# Mutating an antibody Fv against a PIN domain nuclease

The target is a PIN domain nuclease from unclassified Candidatus Bathyarchaeota.

Target sequence: MKVIDSSALIKYVAKEENWETVETHIKEGCKTLELAIKETANALAKKTLKNEVTVELSKEIIAHLPKIVKIAPQTEQIPKALEIAAKHKITIYDALFIALAVNTSQQLLTSDEKQAGISEKYVTTILIL

Starting Fv, with the heavy and light chains each numbered sequentially: VH: EVQLVQSGAEVKKPGESLRISCKGSGYTFKDYYITWVRQMPGKGLEWMGRIDPANSKTNYSPSFQGHVTISADKSISTAYLQWSSLKASDTAMYYCARAIYLLHTALEYWGQGTLVTVSS VL: DIQMTQSPSSLSASVGDRVTITCRASQSINNYLNWYQQKPGKAPKLLIYAADSLQSGVPSRFSGSGSGTDFTLTISSLQPEDFATYYCQQGYSSPYLTFGQGTKVEIK

Structure prediction before any mutation:
């Protein structure tokens, strides 16, 4: 079981470079936060405005996400996320995924280099670019 | 509405070539996988392979690798299944099906099937 | 290669019966298991995806359960239109898929 953040989840569902590598980790088991579902929906909404994806496909992608990744409790991660965000001067939104990985003693899967650099100080981190 | 319409029934002799088609409509063709499934008379379903129409990348079942060719022309929303040399054992119903590229790989929409009969 | 074994190969049942069909994977496939119904001369129809998710337009008497290696399709009260052949299919080994051999449900 690994924690997957929004950057890696978006890479997968948007078929960005190396999305198949993210898929390999997801099928072994991944969990995330409700925040990642919202950030994925926002990324798809932006792509719809650019005519890169249809609204119909975007809705289907969102409907599939809860069948592909587990949604962990978000509120429980906030105290640890505040510590991480303050120490490393990152948003609470990014820090929440690191906090989840720390609090559950799990690895973090990310596609964001800055996220990986901070996360590696706490947990084993897999970076997919 | 999503539809997959396959080409008509074929009667062929061993050694002949054949290409059958699957035309998708009611959706953006390049955004979904097209899968081919064989059903021999009185038998179950067998996955043959798939194509990503966006980039023409194919994957074949080991049982069909080198025996058939899967292709697509996204400009006319059509996928193809092709034999260079048919065998009598190729007598079967052939279905195309559409799948989203995400995990669980469910075959949500199916063509009506193309019956291929190979006999001397 | 992931092999999918269905049980039973066939069964006879009456309208109103509870019907249970099982599917066993040769290795863990998480929840990446789909169920299909096929009537004679017709294309297969997706019933259940991701082990337990009901496809749109499928009656609620159909349900799926299981994870890992053992999966079950249940028809809570068999209807005349449910006499068909049922197939399971794994999607775990993407890009590769495997179907079970099928279970024929016949009128008693």
């Amino acid at each position: 079981m690994k924690v997957i953040d929004s950057s890696a989840l978006i890479k997968y569902v948007a078929k960005e470079e190396n999305w198949e590598t993210v898929e390999t980790h997801i099928k072994e088991g991944c969990k995330t936060l409700e925040l990642a579902i919202k950030e994925t929906a926002n990324a798809l909404a932006k792509k719809t405005l650019k005519n890169e994806v249809t609204v119909e496909l975007s809705k289907e992608i969102i409907a599939h996400l809860p069948k592909i990744v587990k949604i962990a409790p978000q509120t429980e991660q906030i105290p640890k996320a505040l510590e991480i965000a303050a120490k490393h001067k990152i948003t609470i939104y990014d820090a929440l995924f690191i906090a989840l990985a720390v609090n559950t003693s799990q690895q973090l899967l990310t596609s964001d280099e800055k996220q990986a650099g901070i996360s590696e100080k706490y947990v084993t981190t897999i970076l997919i670019l | 509405e999503v539809q997959l319409v396959q080409s008509g029934a074929e009667v062929k002799k061993p050694g002949e070539s054949l290409r059958i088609s699957c035309k998708g409509s009611g959706y953006t063709f390049k955004d979904y996988y097209i899968t081919w499934v064989r059903q021999m008379p009185g038998k179950g379903l067998e996955w043959m392979g798939r194509i990503d129409p966006a980039n023409s990348k194919t994957n074949y079942s080991p049982s069909f690798q080198g025996h058939v060719t899967i292709s697509a022309d996204k400009s006319i929303s059509t996928a193809y299944l092709q034999w260079s040399s048919l065998k009598a054992s190729d007598t079967a119903m052939y279905y195309c099906a559409r799948a989203i590229y995400l995990l669980h790989t469910a075959l949500e929409y199916w063509g009506q099937g193309t019956l291929v009969t190979v006999s001397s | 290669d992931i092999q999918m074994t269905q049980s039973p190969s066939s069964l006879s049942a009456s309208v109103g019966d509870r019907v249970t069909i099982t599917c066993r994977a040769s290795q863990s496939i998480n929840n990446y298991l789909n169920w299909y119904q096929q009537k004679p001369g017709k294309a297969p129809k997706l019933l259940i995806y991701a082990a337990d998710s009901l496809q749109s337009g499928v009656p609620s008497r159909f349900s799926g359960s299981g994870s890992g290696t053992d999966f079950t399709l249940t028809i809570s009260s068999l209807q005349p239109e449910d006499f068909a052949t049922y197939y399971c299919q794994q999607g775990y080994s993407s890009p590769y898929l495997t179907f079970g051999q099928g279970t024929k449900v016949e009128i008693k």

All structures and outcomes here come from computation, and none has been measured experimentally.

1. What does light Y32L do to the starting design, our first reference? Predicted affinity is about the same, so the reference stays. Light Tyr32 rests against target Lys27, whereas leucine only grazes it, suggesting that this ring contact contributes little.

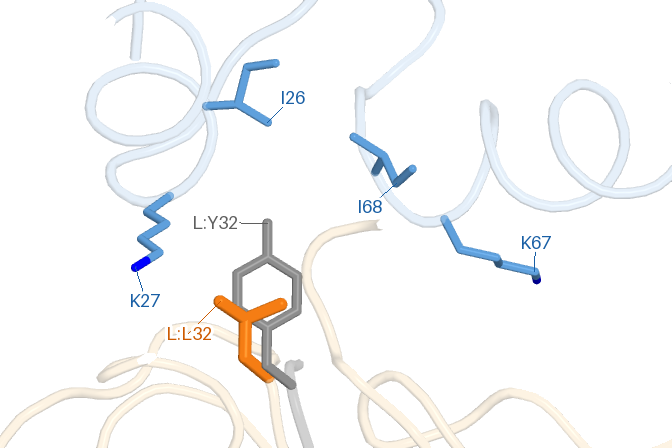
Light Y32L near target Lys27 and Lys67, with the old side chain gray, the new one orange and target residues blue. Only one of the repeated predictions is pictured each time, with dashes for its possible hydrogen bonds; the description keeps to bonds found in a majority of the models.

2. Does heavy Y101H, in CDR-H3, make a difference? The mutant comes out level in the prediction and is not kept. Like tyrosine, histidine hydrogen-bonds to the backbone of target Val13 and lies against Lys15 and Trp19, although packing with Val13 is lost. The smaller ring apparently does much the same job.

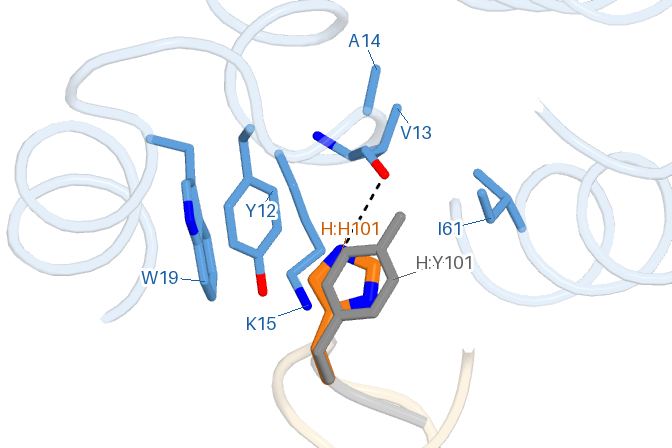
Heavy Y101H beside target Val13, Lys15 and Trp19.

3. How does a positive charge fare in light Y32K? It is predicted to bind more weakly. The lysine leaves target Lys27 and only brushes Lys67 and Ile68, while light Tyr92 loses its backbone hydrogen bond to Lys27. Since leucine is tolerated here, the likely problem is placing a positive charge near the target's lysines.

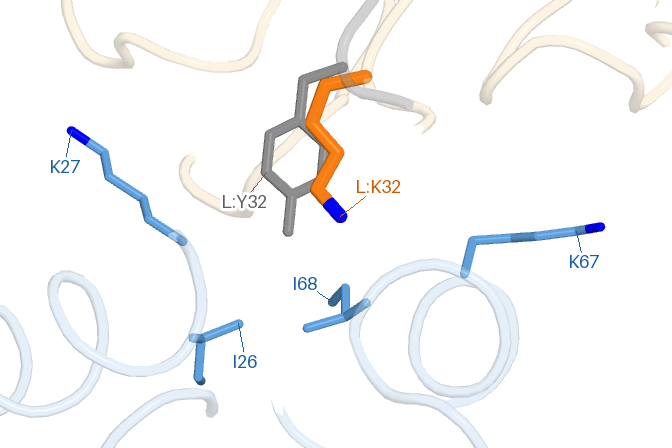
Light Y32K with target Lys27, Lys67 and Ile68.

4. What about the framework mutation light Y49N? Predicted binding is essentially unchanged, and the reference stands. Tyrosine sits at the fringe of target His64 and Lys67, while asparagine meets Lys67 and hydrogen-bonds to it. Light Ser53 loses its own bond to that lysine, so the gain and loss may cancel.

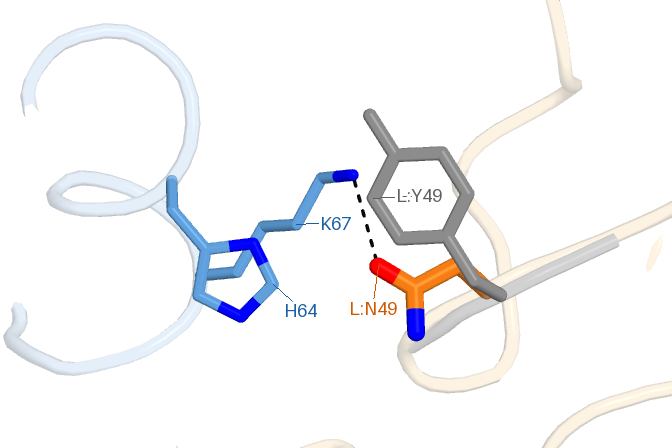
Light Y49N next to target His64 and Lys67.

5. What happens when heavy Y32T and light Y92A are combined? Predicted affinity decreases sharply. Heavy Tyr32 touches target Leu57 and hydrogen-bonds to Glu60, and threonine does neither. Light Ala92 gives up the backbone bond and nearly all contact with target Lys27. The salt bridge from heavy Asp52 to target Lys15 also goes, and new contacts with target Ile61 and His64 evidently do not compensate. Neither mutation can be blamed alone.

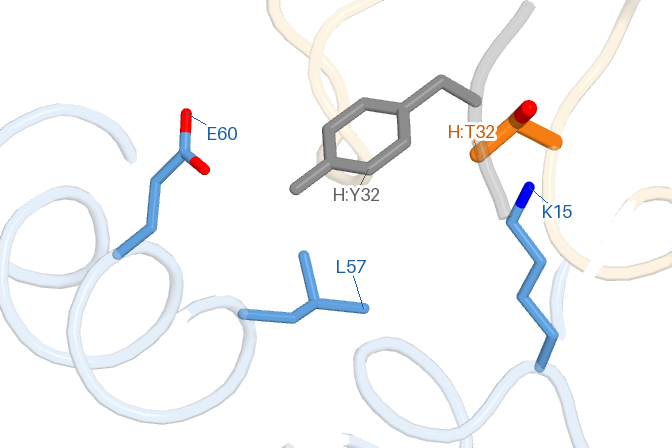
Heavy Y32T with target Lys15, Leu57 and Glu60.

6. Where do heavy Y32E and Y33R with light Y32Q and S53V lead? This mutant comes out behind in the prediction. Heavy Glu32 and Arg33 form salt bridges with target Lys15 and Glu20, respectively. However, the pose shifts, and heavy Asp52 loses its bridge to Lys15. Also gone are the contacts of heavy Tyr32 with target Leu57 and Glu60, and the hydrogen bond from light Ser53 to target Lys67. The new charge pairs seem not to repay what they displace.

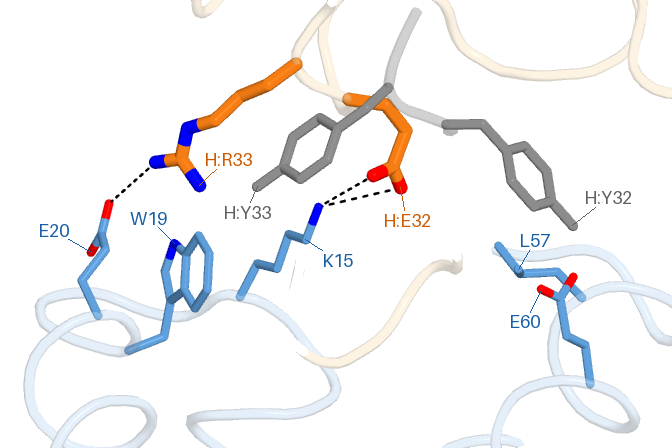
Heavy Y32E and Y33R among target Lys15, Trp19, Glu20 and Glu60.

7. How does the interface respond to heavy L102D? The mutation is predicted to diminish binding. Leucine nestles among target Tyr12, Val13, Ile61, His64 and Ile68, but aspartate retains only His64. A carboxylate is costly to remove from water, which probably makes it a poor match for this largely hydrophobic patch.

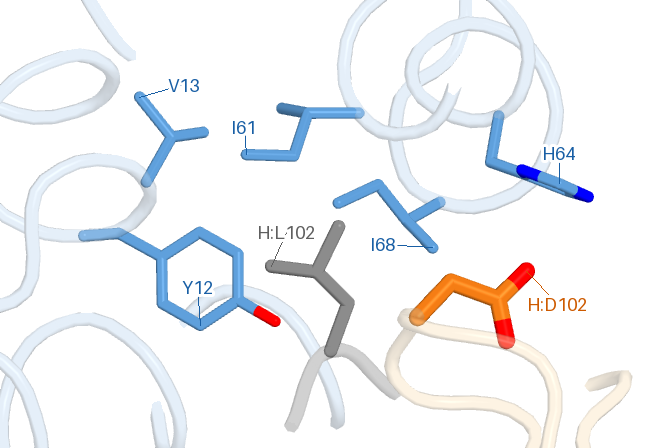
Heavy L102D with target Tyr12, Val13, Ile61, His64 and Ile68.

8. What follows from heavy I100R and L103N plus light Y32V and Y92D? Predicted affinity is far lower. In the reference, heavy Ile100 lies against target Glu60 and His64, heavy Leu103 against target Glu23, Ile26, Lys27 and Ile68, and both light tyrosines against Lys27. The mutant cannot be placed reliably on the target, so lost packing is only a plausible explanation.

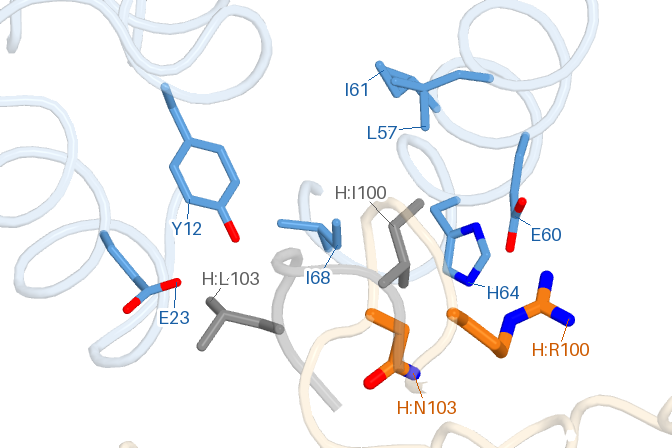
Heavy L103N and I100R, overlaid on the reference pose, near target Glu23, Glu60, His64 and Ile68.

9. How do heavy T28I and Y101V fare alongside light Y32S and Y92E? They come out far behind in the prediction, with no dependable binding geometry. Heavy Thr28 hardly reaches the target, but the tyrosines supply rings that meet target Val13, Lys15, Trp19 and Lys27. Removing them together may leave too little surface to seat the antibody.

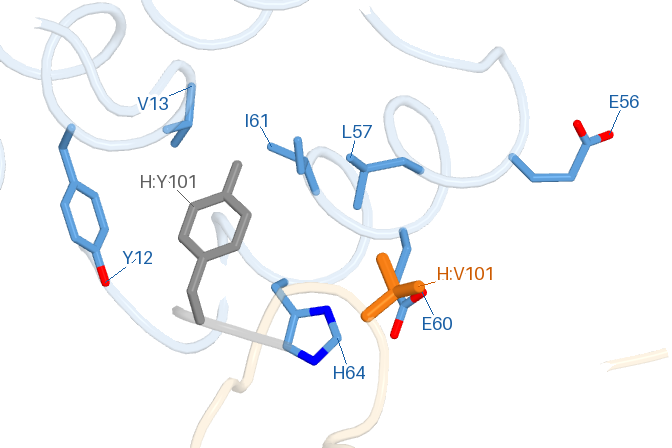
Heavy Y101V, superimposed on the reference pose, with target Tyr12, Val13, Glu60 and Ile61.

10. What is the effect of heavy Y33P and Y101D with light N31A and S53G? The mutant is predicted to bind much more weakly. Its placement is uncertain, so new contacts cannot be read. The light mutations remove side chains that hydrogen-bond to target Lys67, heavy Asp101 lacks the ring that meets target Trp19, and proline could distort CDR-H1.

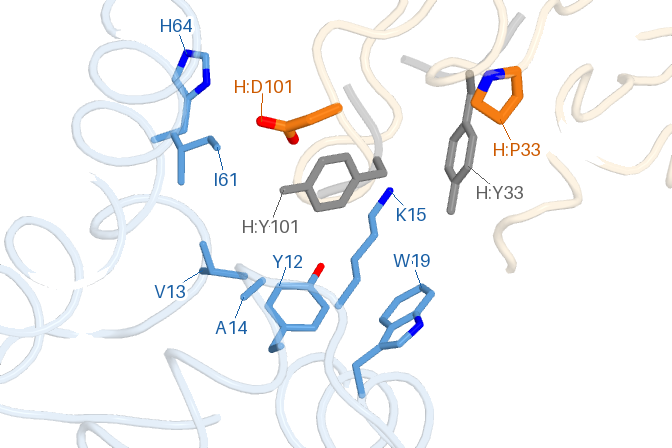
Heavy Y101D and Y33P with target Val13, Lys15 and Trp19.

11. Does removing a hydroxyl through light Y92F matter? Predicted affinity holds steady, and the starting design remains the reference. Phenylalanine preserves both the packing and the backbone hydrogen bond with target Lys27, so the hydroxyl appears dispensable.

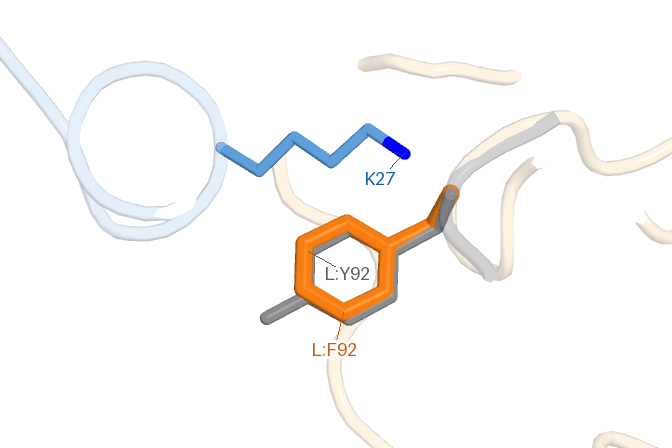
Light Y92F beside target Lys27.

12. What does the larger side chain of heavy T105Y do? It is predicted to boost binding, and this mutant becomes the reference. Threonine has no lasting contact with the target, whereas tyrosine lies against target Glu23 and hydrogen-bonds to it. That extra reach seems to outweigh nearby losses: heavy Ile100 lets go of target Glu60, and heavy Leu102 of target Ile68. Meanwhile, heavy Leu103 picks up target His64.

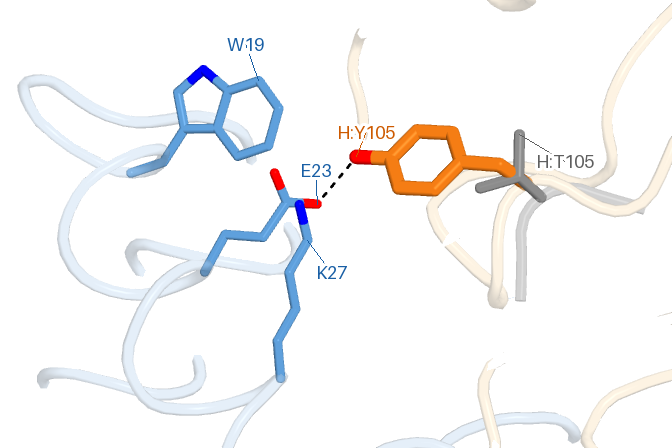
Heavy T105Y near target Trp19, Glu23 and Lys27.

13. How do heavy K57I, L102V and Y105R with light N30E compare with this reference? Predicted affinity decreases steeply. Heavy Arg105 trades the tyrosine's contacts for a salt bridge with target Glu23, and heavy Val102 touches target His64 instead of Val13. Light Glu30 loses the asparagine's hydrogen bond to the backbone of target Lys27, while heavy position 57 stays unengaged. Several of these changes could share the cost.

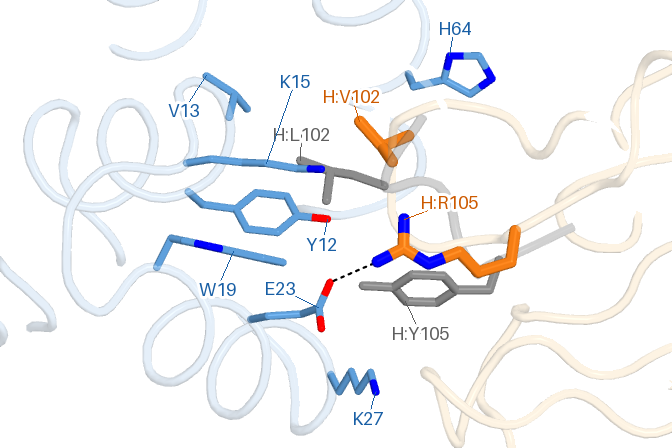
Heavy L102V and Y105R with target Val13, Glu23 and His64.

14. What comes of heavy Y32V, D52E and L102T together with light Y92L? This mutant is predicted to bind more weakly and is set aside. Heavy Val32 loses the hydrogen bond to target Glu60. Yet heavy Glu52 bridges to target Lys15, heavy Thr102 meets target Tyr12, Val13 and Ile61, and light Leu92 keeps its hold on target Lys27. The contacts do not clearly explain the result.

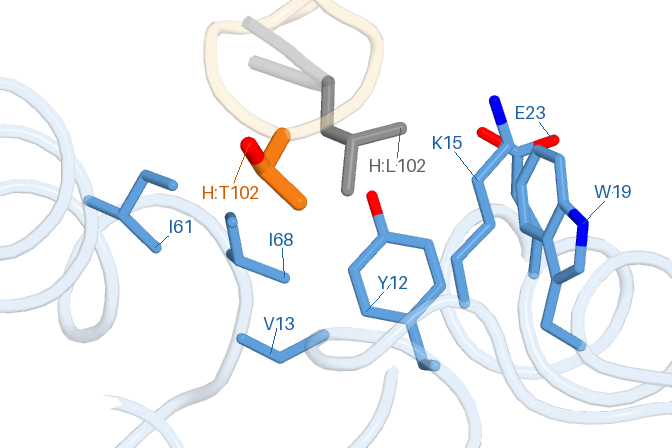
Heavy L102T among target Tyr12, Val13 and Ile61.

15. What if heavy Y101H returns, paired with heavy L103K? The pair comes out ahead in the prediction and joins heavy T105Y in the reference. Heavy Lys103 keeps the leucine's contact with target His64 and adds a salt bridge to Glu60. Heavy His101 hydrogen-bonds with target Tyr12 in place of Val13 and sits against Tyr12, Lys15 and Trp19. Histidine alone is neutral in mutant 2, but the background differs, so the credit stays with the pair.

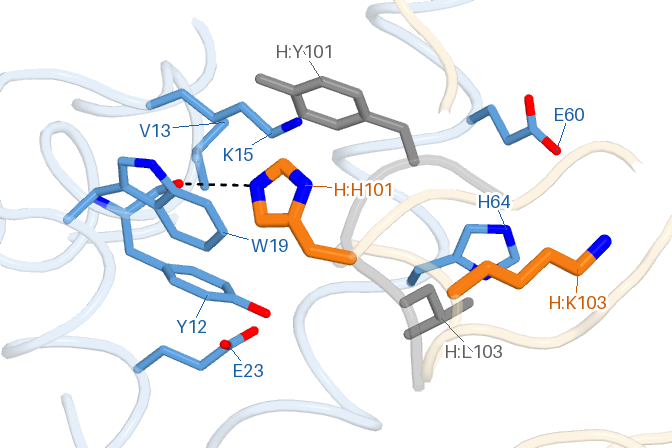
Heavy Y101H and L103K near target Tyr12, Trp19, Glu60 and His64, with the earlier binder laid onto the new pose.

16. How do heavy Y32R and I100F with light Y32W and Q55E perform? Predicted affinity is higher, and all four are kept. Heavy Arg32 turns a glancing contact with target Glu60 into a salt bridge. Heavy Phe100 settles against target Ile61 and His64, where isoleucine only skims Leu57. Light Trp32 maintains contact with target Lys27, and light Glu55 has no steady partner. Elsewhere, heavy Lys57 gains a bridge to target Glu20, while light Asp52 loses one to target Lys67. Charge pairing and fuller packing plausibly help, though no mutation is isolated.

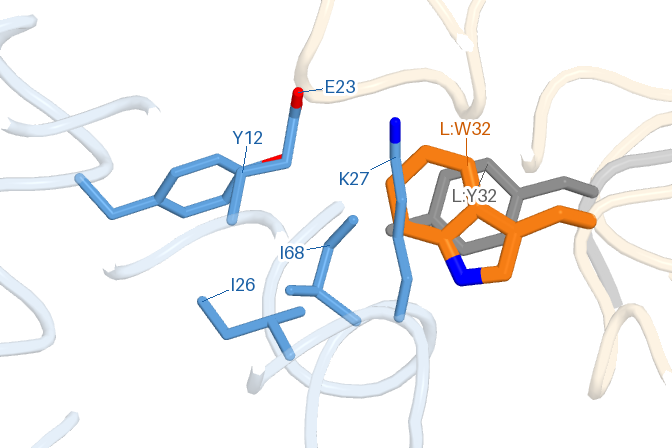
Light Y32W with target Ile26, Lys27 and Ile68.

The best design is mutant 16, which comes out far ahead of the start in the prediction and has a confidently modelled interface. It carries heavy Y32R, I100F, Y101H, L103K and T105Y, with light Y32W and Q55E.

Final sequence: VH: EVQLVQSGAEVKKPGESLRISCKGSGYTFKDRYITWVRQMPGKGLEWMGRIDPANSKTNYSPSFQGHVTISADKSISTAYLQWSSLKASDTAMYYCARAFHLKHYALEYWGQGTLVTVSS VL: DIQMTQSPSSLSASVGDRVTITCRASQSINNWLNWYQQKPGKAPKLLIYAADSLESGVPSRFSGSGSGTDFTLTISSLQPEDFATYYCQQGYSSPYLTFGQGTKVEIK

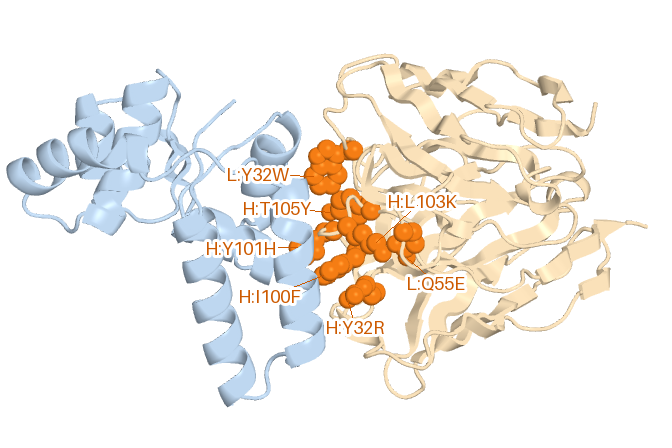
The whole final complex, with the target pale blue, the binder pale orange and side chains that differ from the start as orange spheres.

Against this target, the predictions favor a CDR-H3 with a hydrophobic center: heavy Leu102 against target Tyr12, Val13 and Ile61, and heavy Phe100 against target Ile61 and His64. Hydrogen-bonding rings suit its flanks, with heavy His101 at target Tyr12 and Trp19, and heavy Tyr105 at target Glu23. Only that tyrosine's benefit is shown by a single mutation.

Around this center, the favored design matches charges, pairing heavy Arg32, Asp52 and Lys57 with target Glu60, Lys15 and Glu20, respectively. Heavy Lys103 rests against target His64, although its bridge to Glu60 is absent from the final model. The light chain offers bulky, uncharged side chains at positions 32 and 92 to target Lys27, and small polar ones at 30, 31 and 53 for hydrogen bonds with target Lys27 or Lys67.

The predictions disfavor a negative charge at heavy 102, a positive charge at light 32, and replacing several large contact residues with smaller ones at once. They also caution against trading established packing and hydrogen bonds for a new salt bridge.